Designing a minibinder against a nuclear transport factor 2 family protein

The target is a bacterial nuclear transport factor 2 family protein.

Target sequence: MKIQNLNVNQLSADVYRNYLSYLKAMDEKDIETYGKFLADDVEMWFNNEQFGIGKETILKGLGEYWQSFVSIEHDLTNIYGTDKNYVLEALNHYKRHDGRDATVKAVAFTDLNYNGKVKSVRLYMDMAPIFK

Starting binder sequence: VSERDEDEGEGAAAFLFRVYFQIMDSPAAARELLEENPHKVRSLSPSSRETIERLLREREEAQ

Backbone model:
Amino acid sequence: MKIQNLNVNQLSADVYRNYLSYLKAMDEKDIETYGKFLADDVEMWFNNEQFGIGKETILKGLGEYWQSFVSIEHDLTNIYGTDKNYVLEALNHYKRHDGRDATVKAVAFTDLNYNGKVKSVRLYMDMAPIFK
Amino acid sequence: VSERDEDEGEGAAAFLFRVYFQIMDSPAAARELLEENPHKVRSLSPSSRETIERLLREREEAQ
Repeated sequence: MKIQNLNVNQLSADVYRNYLSYLKAMDEKDIETYGKFLADDVEMWFNNEQFGIGKETILKGLGEYWQSFVSIEHDLTNIYGTDKNYVLEALNHYKRHDGRDATVKAVAFTDLNYNGKVKSVRLYMDMAPIFK
Repeated sequence: VSERDEDEGEGAAAFLFRVYFQIMDSPAAARELLEENPHKVRSLSPSSRETIERLLREREEAQ
């Protein structure tokens, strides 16, 4: 085995920092700040289901989603890709309204447009831990 | 016709998340949510609808 020029993280410092701010807005349920990262024509999917198309639709759906639990914490494990196309591996720590906690593995693909706004998110999660 | 999915500002996945968490909080409220939104239920994949029904039955049997 040879290892030459292996890049484990290819995001620039600026894009990485911007992505952390994006994720922080999600943990804080901050609709206004989160919306500033989105392209007007953003599209989002969860597994095989469409979450929404267009910023206004997506922000409304996220508002409902974020009210479905007490808290979410994105516990970041790995980020791969380029400044325009990257993949997050994380643990999503949910605190449910019934007082129970659940942790779900999550993988999120993100594409940015020319202006650096989020144009596509494709989230994959096995929700089984939520239902224990 | 699925045009109503966009009119209400909530896509299939957003509705699915609401249902999943509602089942865990209150199965009775989750059934009401499904009954009030038949067009959104029809927009879900067959596997998502099967999962919802199974989870509801399990939660109701546990009461």

All structures and binding outcomes described here are computed predictions, not measurements.

Q: What happens when the binder is edited from F to L at position 21, in its first helix?

A: The mutant shows a predicted loss against the starting design, which remains the parent, the design on which the next edit is made. Binder F21 rests against target S68, F69, Y94 and I130, whereas with leucine the binder cannot be placed reliably. This largely hydrophobic patch may need the broad face of a ring.

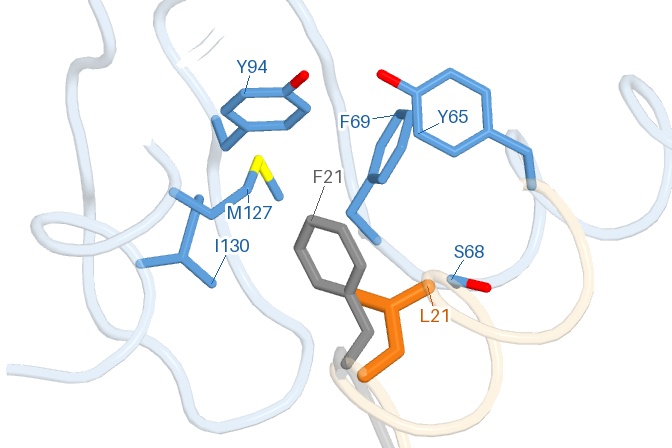
F to L at position 21, overlaid on the parent's pose near target Y65, S68, F69, Y94, M127 and I130, with the old side chain gray, the new one orange and target residues blue. These views use one predicted model apiece and draw its polar contacts as dashes; the discussion ignores those that don't recur across predictions.

Q: How about L to V at position 55, in the fourth helix?

A: This is predicted to boost binding, and V55 is carried forward. Both side chains touch target F131. Elsewhere, binder F17 gains contact with target M125, binder F21 reaches target M127, and binder D25 hydrogen-bonds to the backbone of target D98. The shorter valine may let the first helix settle closer.

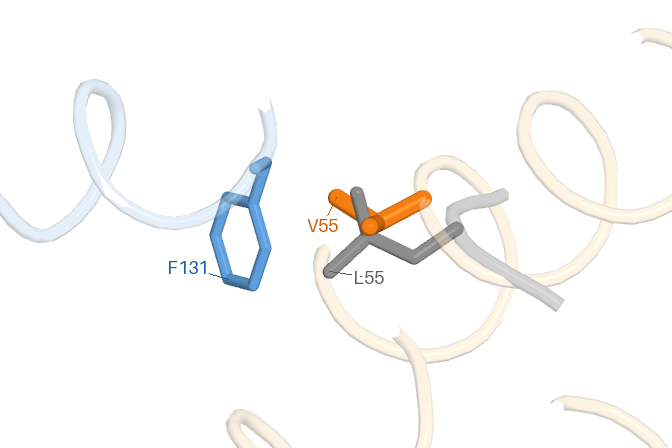
L to V at position 55, beside target F131.

Q: What comes of combining A to V at position 13, T to I at position 51 and V to F at position 55?

A: A large predicted loss, so none is kept. In the parent, A13 of the first helix nestles among target F46, E49 and F51, V55 meets target F131, and T51 has no stable partner. The mutant has no dependable binding position, and this result alone cannot single out a cause.

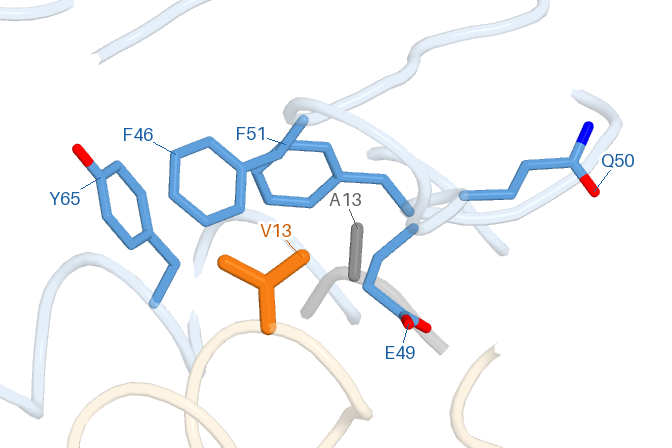
A to V at position 13, with target F46, E49, Q50, F51 and Y65.

Q: What does L to F at position 16, in the first helix, do?

A: It comes out behind in the prediction, and L16 stays. Leucine lies against target F46, while phenylalanine meets target F131 and the binder shifts. New contacts appear, including a backbone hydrogen bond from binder G9 to target I53, but binder A14, F17 and Y20 lose target G61, M125 and M127, respectively. The exchange seems unfavorable in this parent.

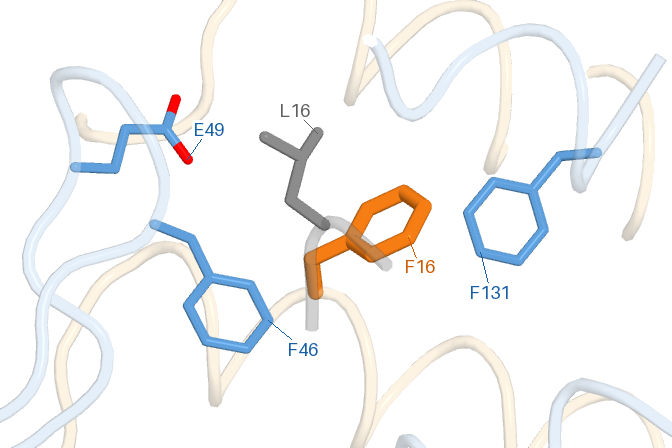
L to F at position 16, with target F46, E49 and F131.

Q: And A to V at position 13 on its own?

A: It is predicted to diminish binding sharply and is dropped. Alanine fits against target F46, E49 and F51 while its backbone hydrogen-bonds to that of target Q50. With valine, no reliable complex emerges. So close an approach probably leaves no room for a branched side chain.

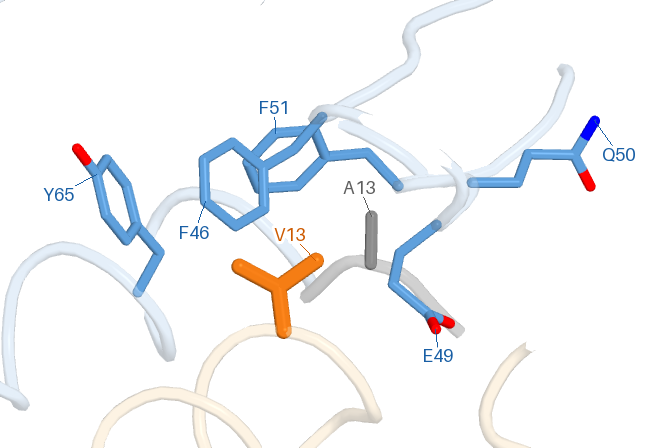
A to V at position 13, among target F46, E49, Q50, F51 and Y65.

Q: How does A to P at position 12, at the start of the first helix, fare?

A: It brings a predicted gain, and P12 joins the parent. Alanine makes a backbone hydrogen bond with target Q50, whereas proline, which has no amide hydrogen, leans against that residue. Binder F21 also loses a contact with target R96. Proline often suits a helix's first turn, so added rigidity and packing may outweigh what is given up.

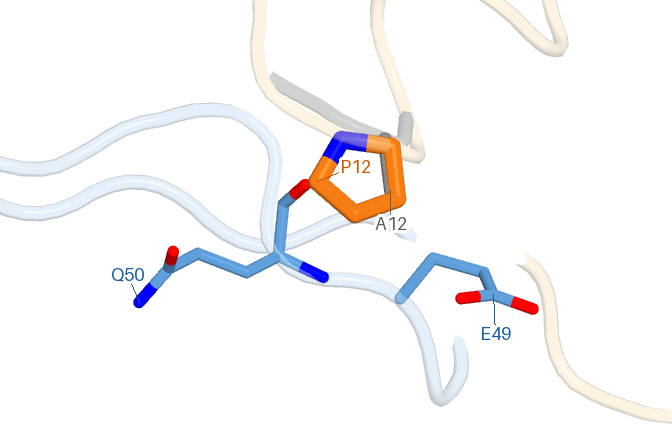
A to P at position 12, beside target E49 and Q50.

Q: What about A to G at position 13, D to P at position 25 and V to L at position 55 together?

A: The mutant falls far behind in the prediction and is discarded, with no trustworthy placement on the target. Glycine removes the methyl group facing target F46 and F51. Proline removes a negative charge near target D98 but may distort the first helix, and leucine undoes the earlier gain beside target F131. Their effects cannot be separated.

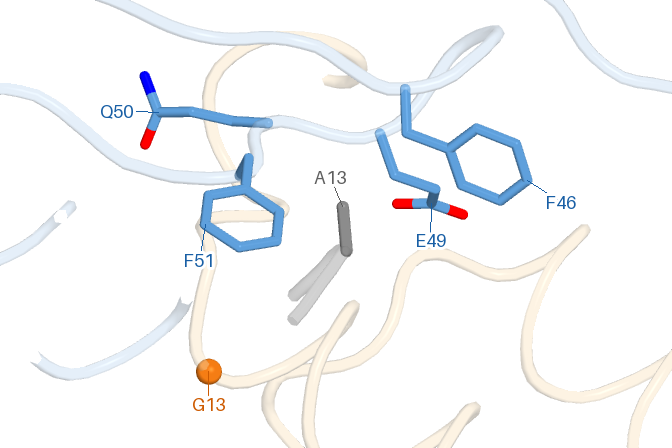
A to G at position 13, overlaid on the parent's pose near target F46, E49, Q50 and F51.

Q: With P12 now next door, what does A to V at position 13 give?

A: Again a large predicted loss, so A13 stays. Alanine's contacts with target F46, E49, Q50 and F51 give way to an uncertain arrangement. The neighboring proline apparently makes no extra room.

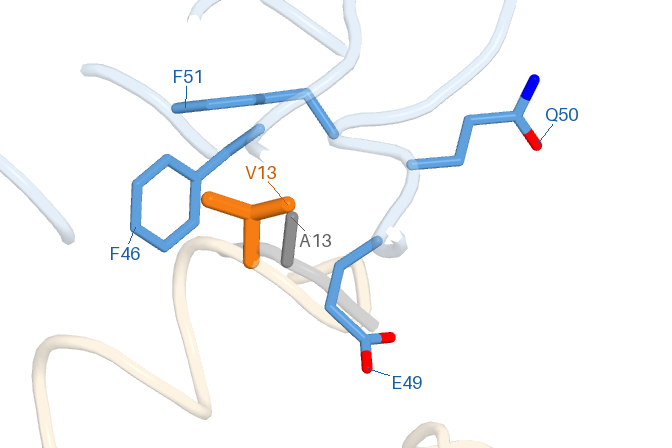
A to V at position 13, facing target F46, E49, Q50 and F51.

Q: What follows from M to W at position 24, late in the first helix?

A: Predicted binding drops steeply, and the parent keeps M24. Methionine touches target R96 and F131. Tryptophan spreads over target R96, D101, A102 and I130 and hydrogen-bonds to the backbones of target I130 and K132. At the helix's other end, however, binder G11 loses its backbone bond to target F51, and binder P12 leaves target Q50. The bulky ring may lever that end away.

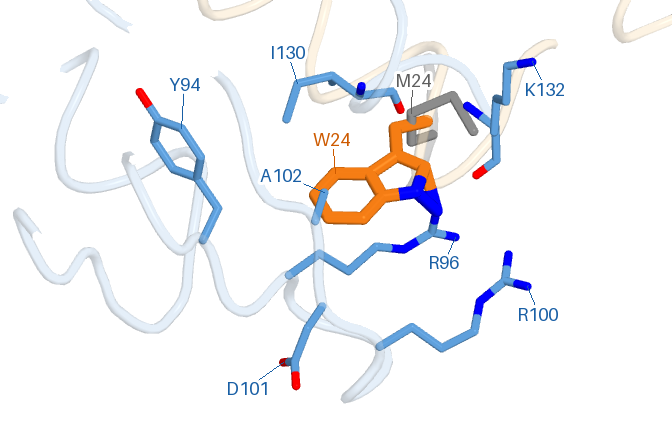
M to W at position 24, with target R96, D101, A102, I130 and K132.

Q: How does R to Y at position 18, midway along the first helix, compare?

A: It is predicted to diminish binding and is set aside. Arginine lies along target E64, while tyrosine meets target S68 instead, and binder F21 loses target M127. A flexible, positive side chain plausibly suits the acidic E64 better.

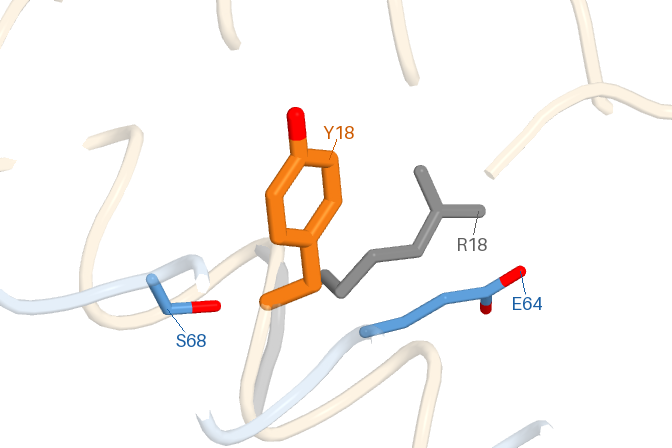
R to Y at position 18, near target E64 and S68.

Q: Suppose the first helix takes F to M at position 17, F to M at position 21 and M to K at position 24?

A: The predicted loss is large, and the parent stands. Its F17 and F21 cover a hydrophobic surface that includes target F46, F51, Y65, F69 and M127, while its M24 touches target R96 and F131. The mutant finds no convincing position. Losing both rings and putting lysine near the positive R96 could each contribute.

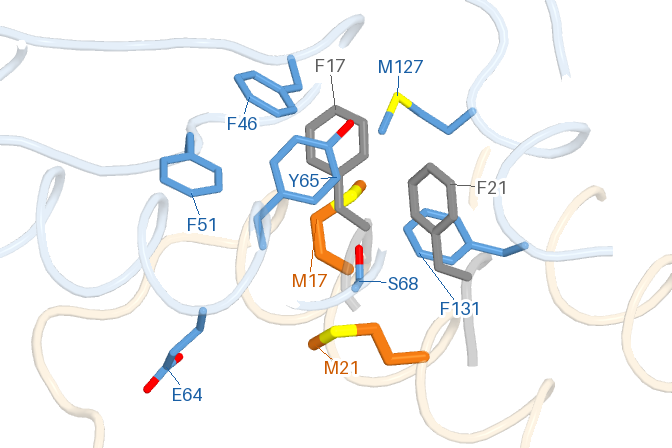
F to M at positions 17 and 21, with target F46, F51, E64, Y65, S68, M127 and F131.

Q: What is the effect of L to Q at position 16?

A: It comes out far behind in the prediction and is not kept. Leucine contacts target F46, but with glutamine the binder's placement becomes uncertain. A polar amide is probably costly to bury beside this aromatic surface.

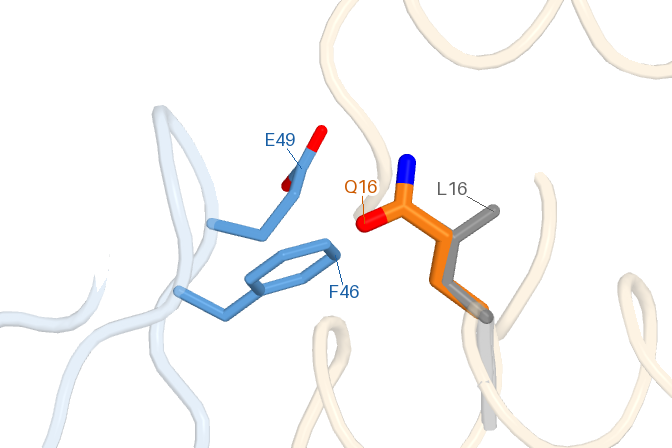
L to Q at position 16, near target F46 and E49.

Q: And S to E at position 48, in the fourth helix?

A: This gives a large predicted loss, so S48 remains. Serine hydrogen-bonds to target E49, while glutamate only grazes target N47 and E49. Binder A14 and F21 also lose target G61 and M127. The site seems to suit a small hydrogen-bond donor, and glutamate brings both bulk and a like charge.

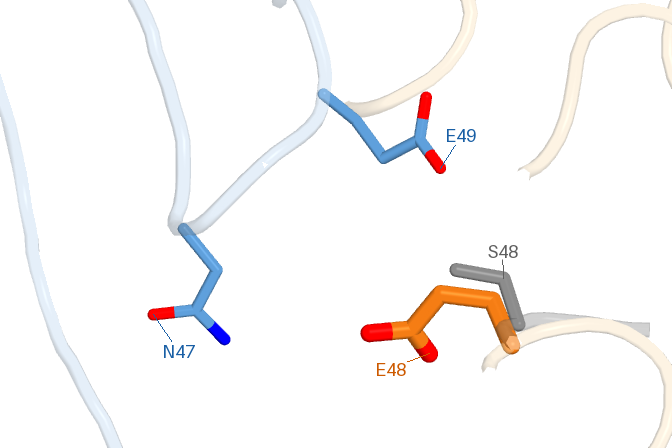
S to E at position 48, beside target N47 and E49.

Q: Where does L to R at position 44, in a binder loop, lead?

A: To a heavy predicted loss, and the edit is dropped. Leucine only brushes target E49, and although arginine could in principle pair with that acid, no reliable complex results. The contacts do not explain this, though leucine may support the binder's own fold.

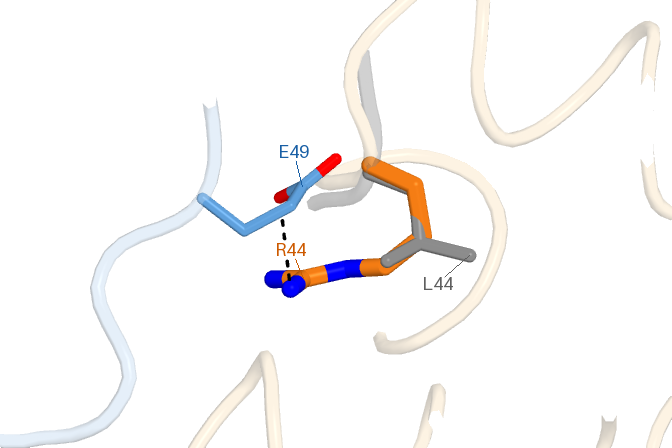
L to R at position 44, near target E49.

Q: What happens with R to L at position 18, Y to M at position 20 and S to K at position 48?

A: Together they are predicted to diminish binding greatly, and none is retained. L18 still touches target E64, M20 adds target I130 to tyrosine's partners M127 and F131, and K48 replaces serine's hydrogen bond to target E49 with a salt bridge. Yet binder A14 and F21 lose target G61 and M127. Attractive local contacts may come at the expense of the overall fit, but no single edit can be blamed.

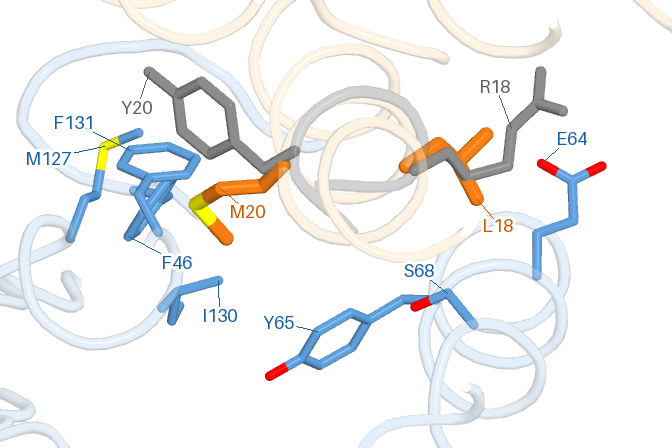
Y to M at position 20 and R to L at position 18, with target F46, E64, Y65, S68, M127, I130 and F131.

Q: What about G to N at position 9, L to F at position 16 and L to I at position 33?

A: This mutant comes out ahead in the prediction, and all three edits enter the parent. In the loop before the first helix, G9 only skims target T57, K60 and G61, whereas N9 lies against target I53 and T57 and forms a backbone hydrogen bond with I53. Position 16 trades target F46 for F131. Position 33, in the second helix, has no lasting target contact either way.

The binder also shifts. Its R4 gains contact with target K60 and a salt bridge to target E64, while its A13, A14 and F17 lose target E49, G61 and M125. Since F16 alone brings a predicted loss in an earlier parent, the credit cannot be assigned to any one edit.

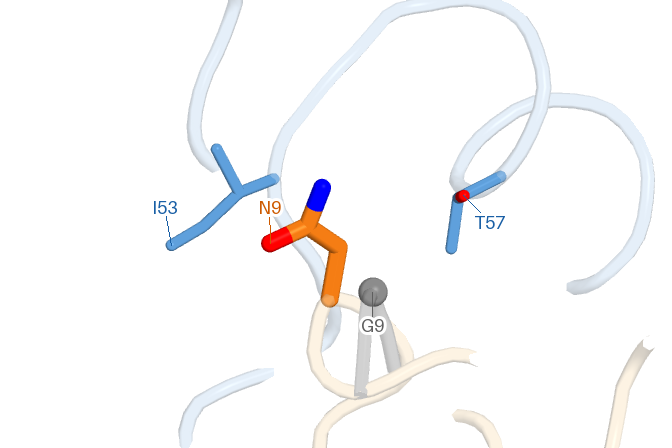
G to N at position 9, beside target I53 and T57, with the earlier binder overlaid on the mutant's pose.

Q: How does F to Y at position 21 fare?

A: It yields a predicted loss, and F21 stays. In the shifted arrangement, either ring sits against target E64 and Q67. With tyrosine, though, binder R4 loses target K60 and its salt bridge to E64, and binder E10 comes near that same acid. The added hydroxyl may indirectly upset the charge pairing.

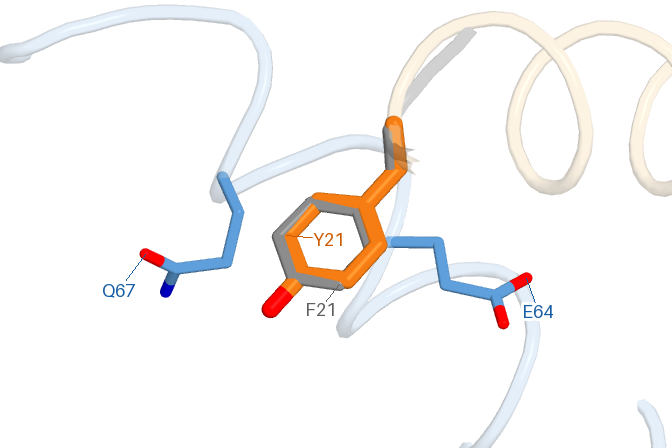
F to Y at position 21, beside target E64 and Q67.

Q: What does T to I at position 51 do by itself?

A: It lands far behind in the prediction, so T51 is retained. Threonine now touches target F131, as does isoleucine. Again binder R4 loses target K60 and E64, and binder E10 approaches the like-charged E64. The larger side chain may nudge the whole binder, since the local contact does not explain the loss.

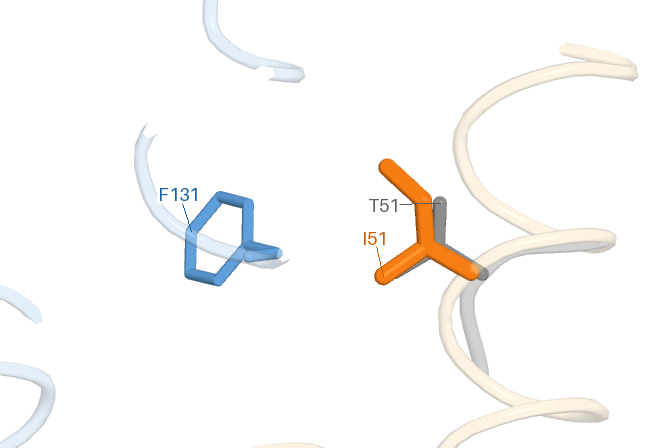
T to I at position 51, beside target F131.

Q: And E to R at position 36, in the second helix?

A: It is predicted to boost binding, and R36 is kept. Neither residue makes a stable contact with the target, so the contacts offer no explanation. The charge reversal might act through long-range electrostatics or the binder's own fold.

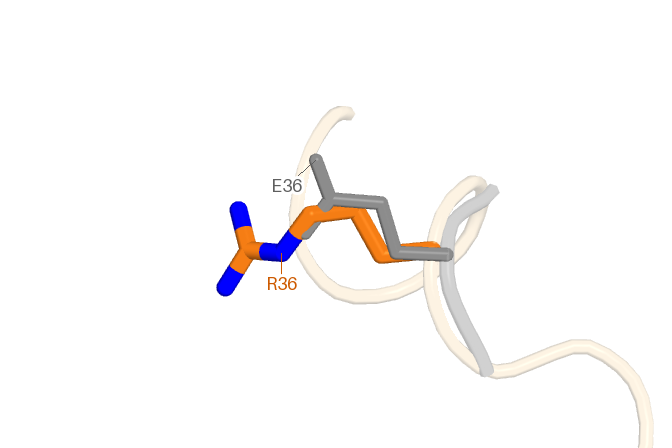
E to R at position 36, with no target residue close enough to be drawn.

The best design overall comes out far ahead of the start in the prediction, with a confidently modelled interface. It carries G to N at position 9, A to P at position 12, L to F at position 16, L to I at position 33, E to R at position 36 and L to V at position 55.

Final binder sequence: VSERDEDENEGPAAFFFRVYFQIMDSPAAAREILERNPHKVRSLSPSSRETIERVLREREEAQ

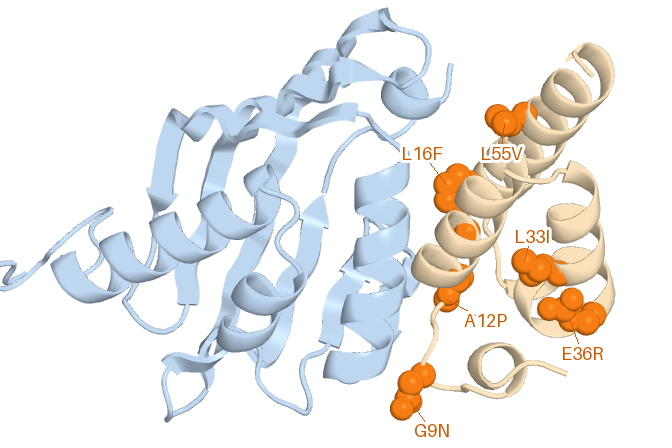
The whole final complex, with the target pale blue, the binder pale orange and side chains that differ from the start as orange spheres.

Q: What does this target want from a binder?

A: The predictions favor a close backbone fit, with binder N9, G11 and A13 hydrogen-bonding to target I53, F51 and Q50. Alongside it they favor proline at position 12 and the small alanine at 13. Binder F17 forms the hydrophobic center against target F46, F51, Y65 and M127, while binder F16, Y20 and T51 gather around target F131. Position 16 is best kept hydrophobic, with phenylalanine ahead only in combination, and position 21 prefers phenylalanine to leucine or tyrosine.

At the edges, the favored design has arginines at positions 4 and 18 beside target E64, and serines at 45 and 48 bonding to target E49. Binder V55 and R36 are favored too, though neither holds a steady target contact in the final model.

The predictions argue against extra bulk at binder positions 13, 24 and 51, glutamine at 16, tyrosine at 18, arginine at 44 and glutamate at 48. They also suggest that a new local contact is rarely worth disturbing the backbone pairing or the fit of the first helix.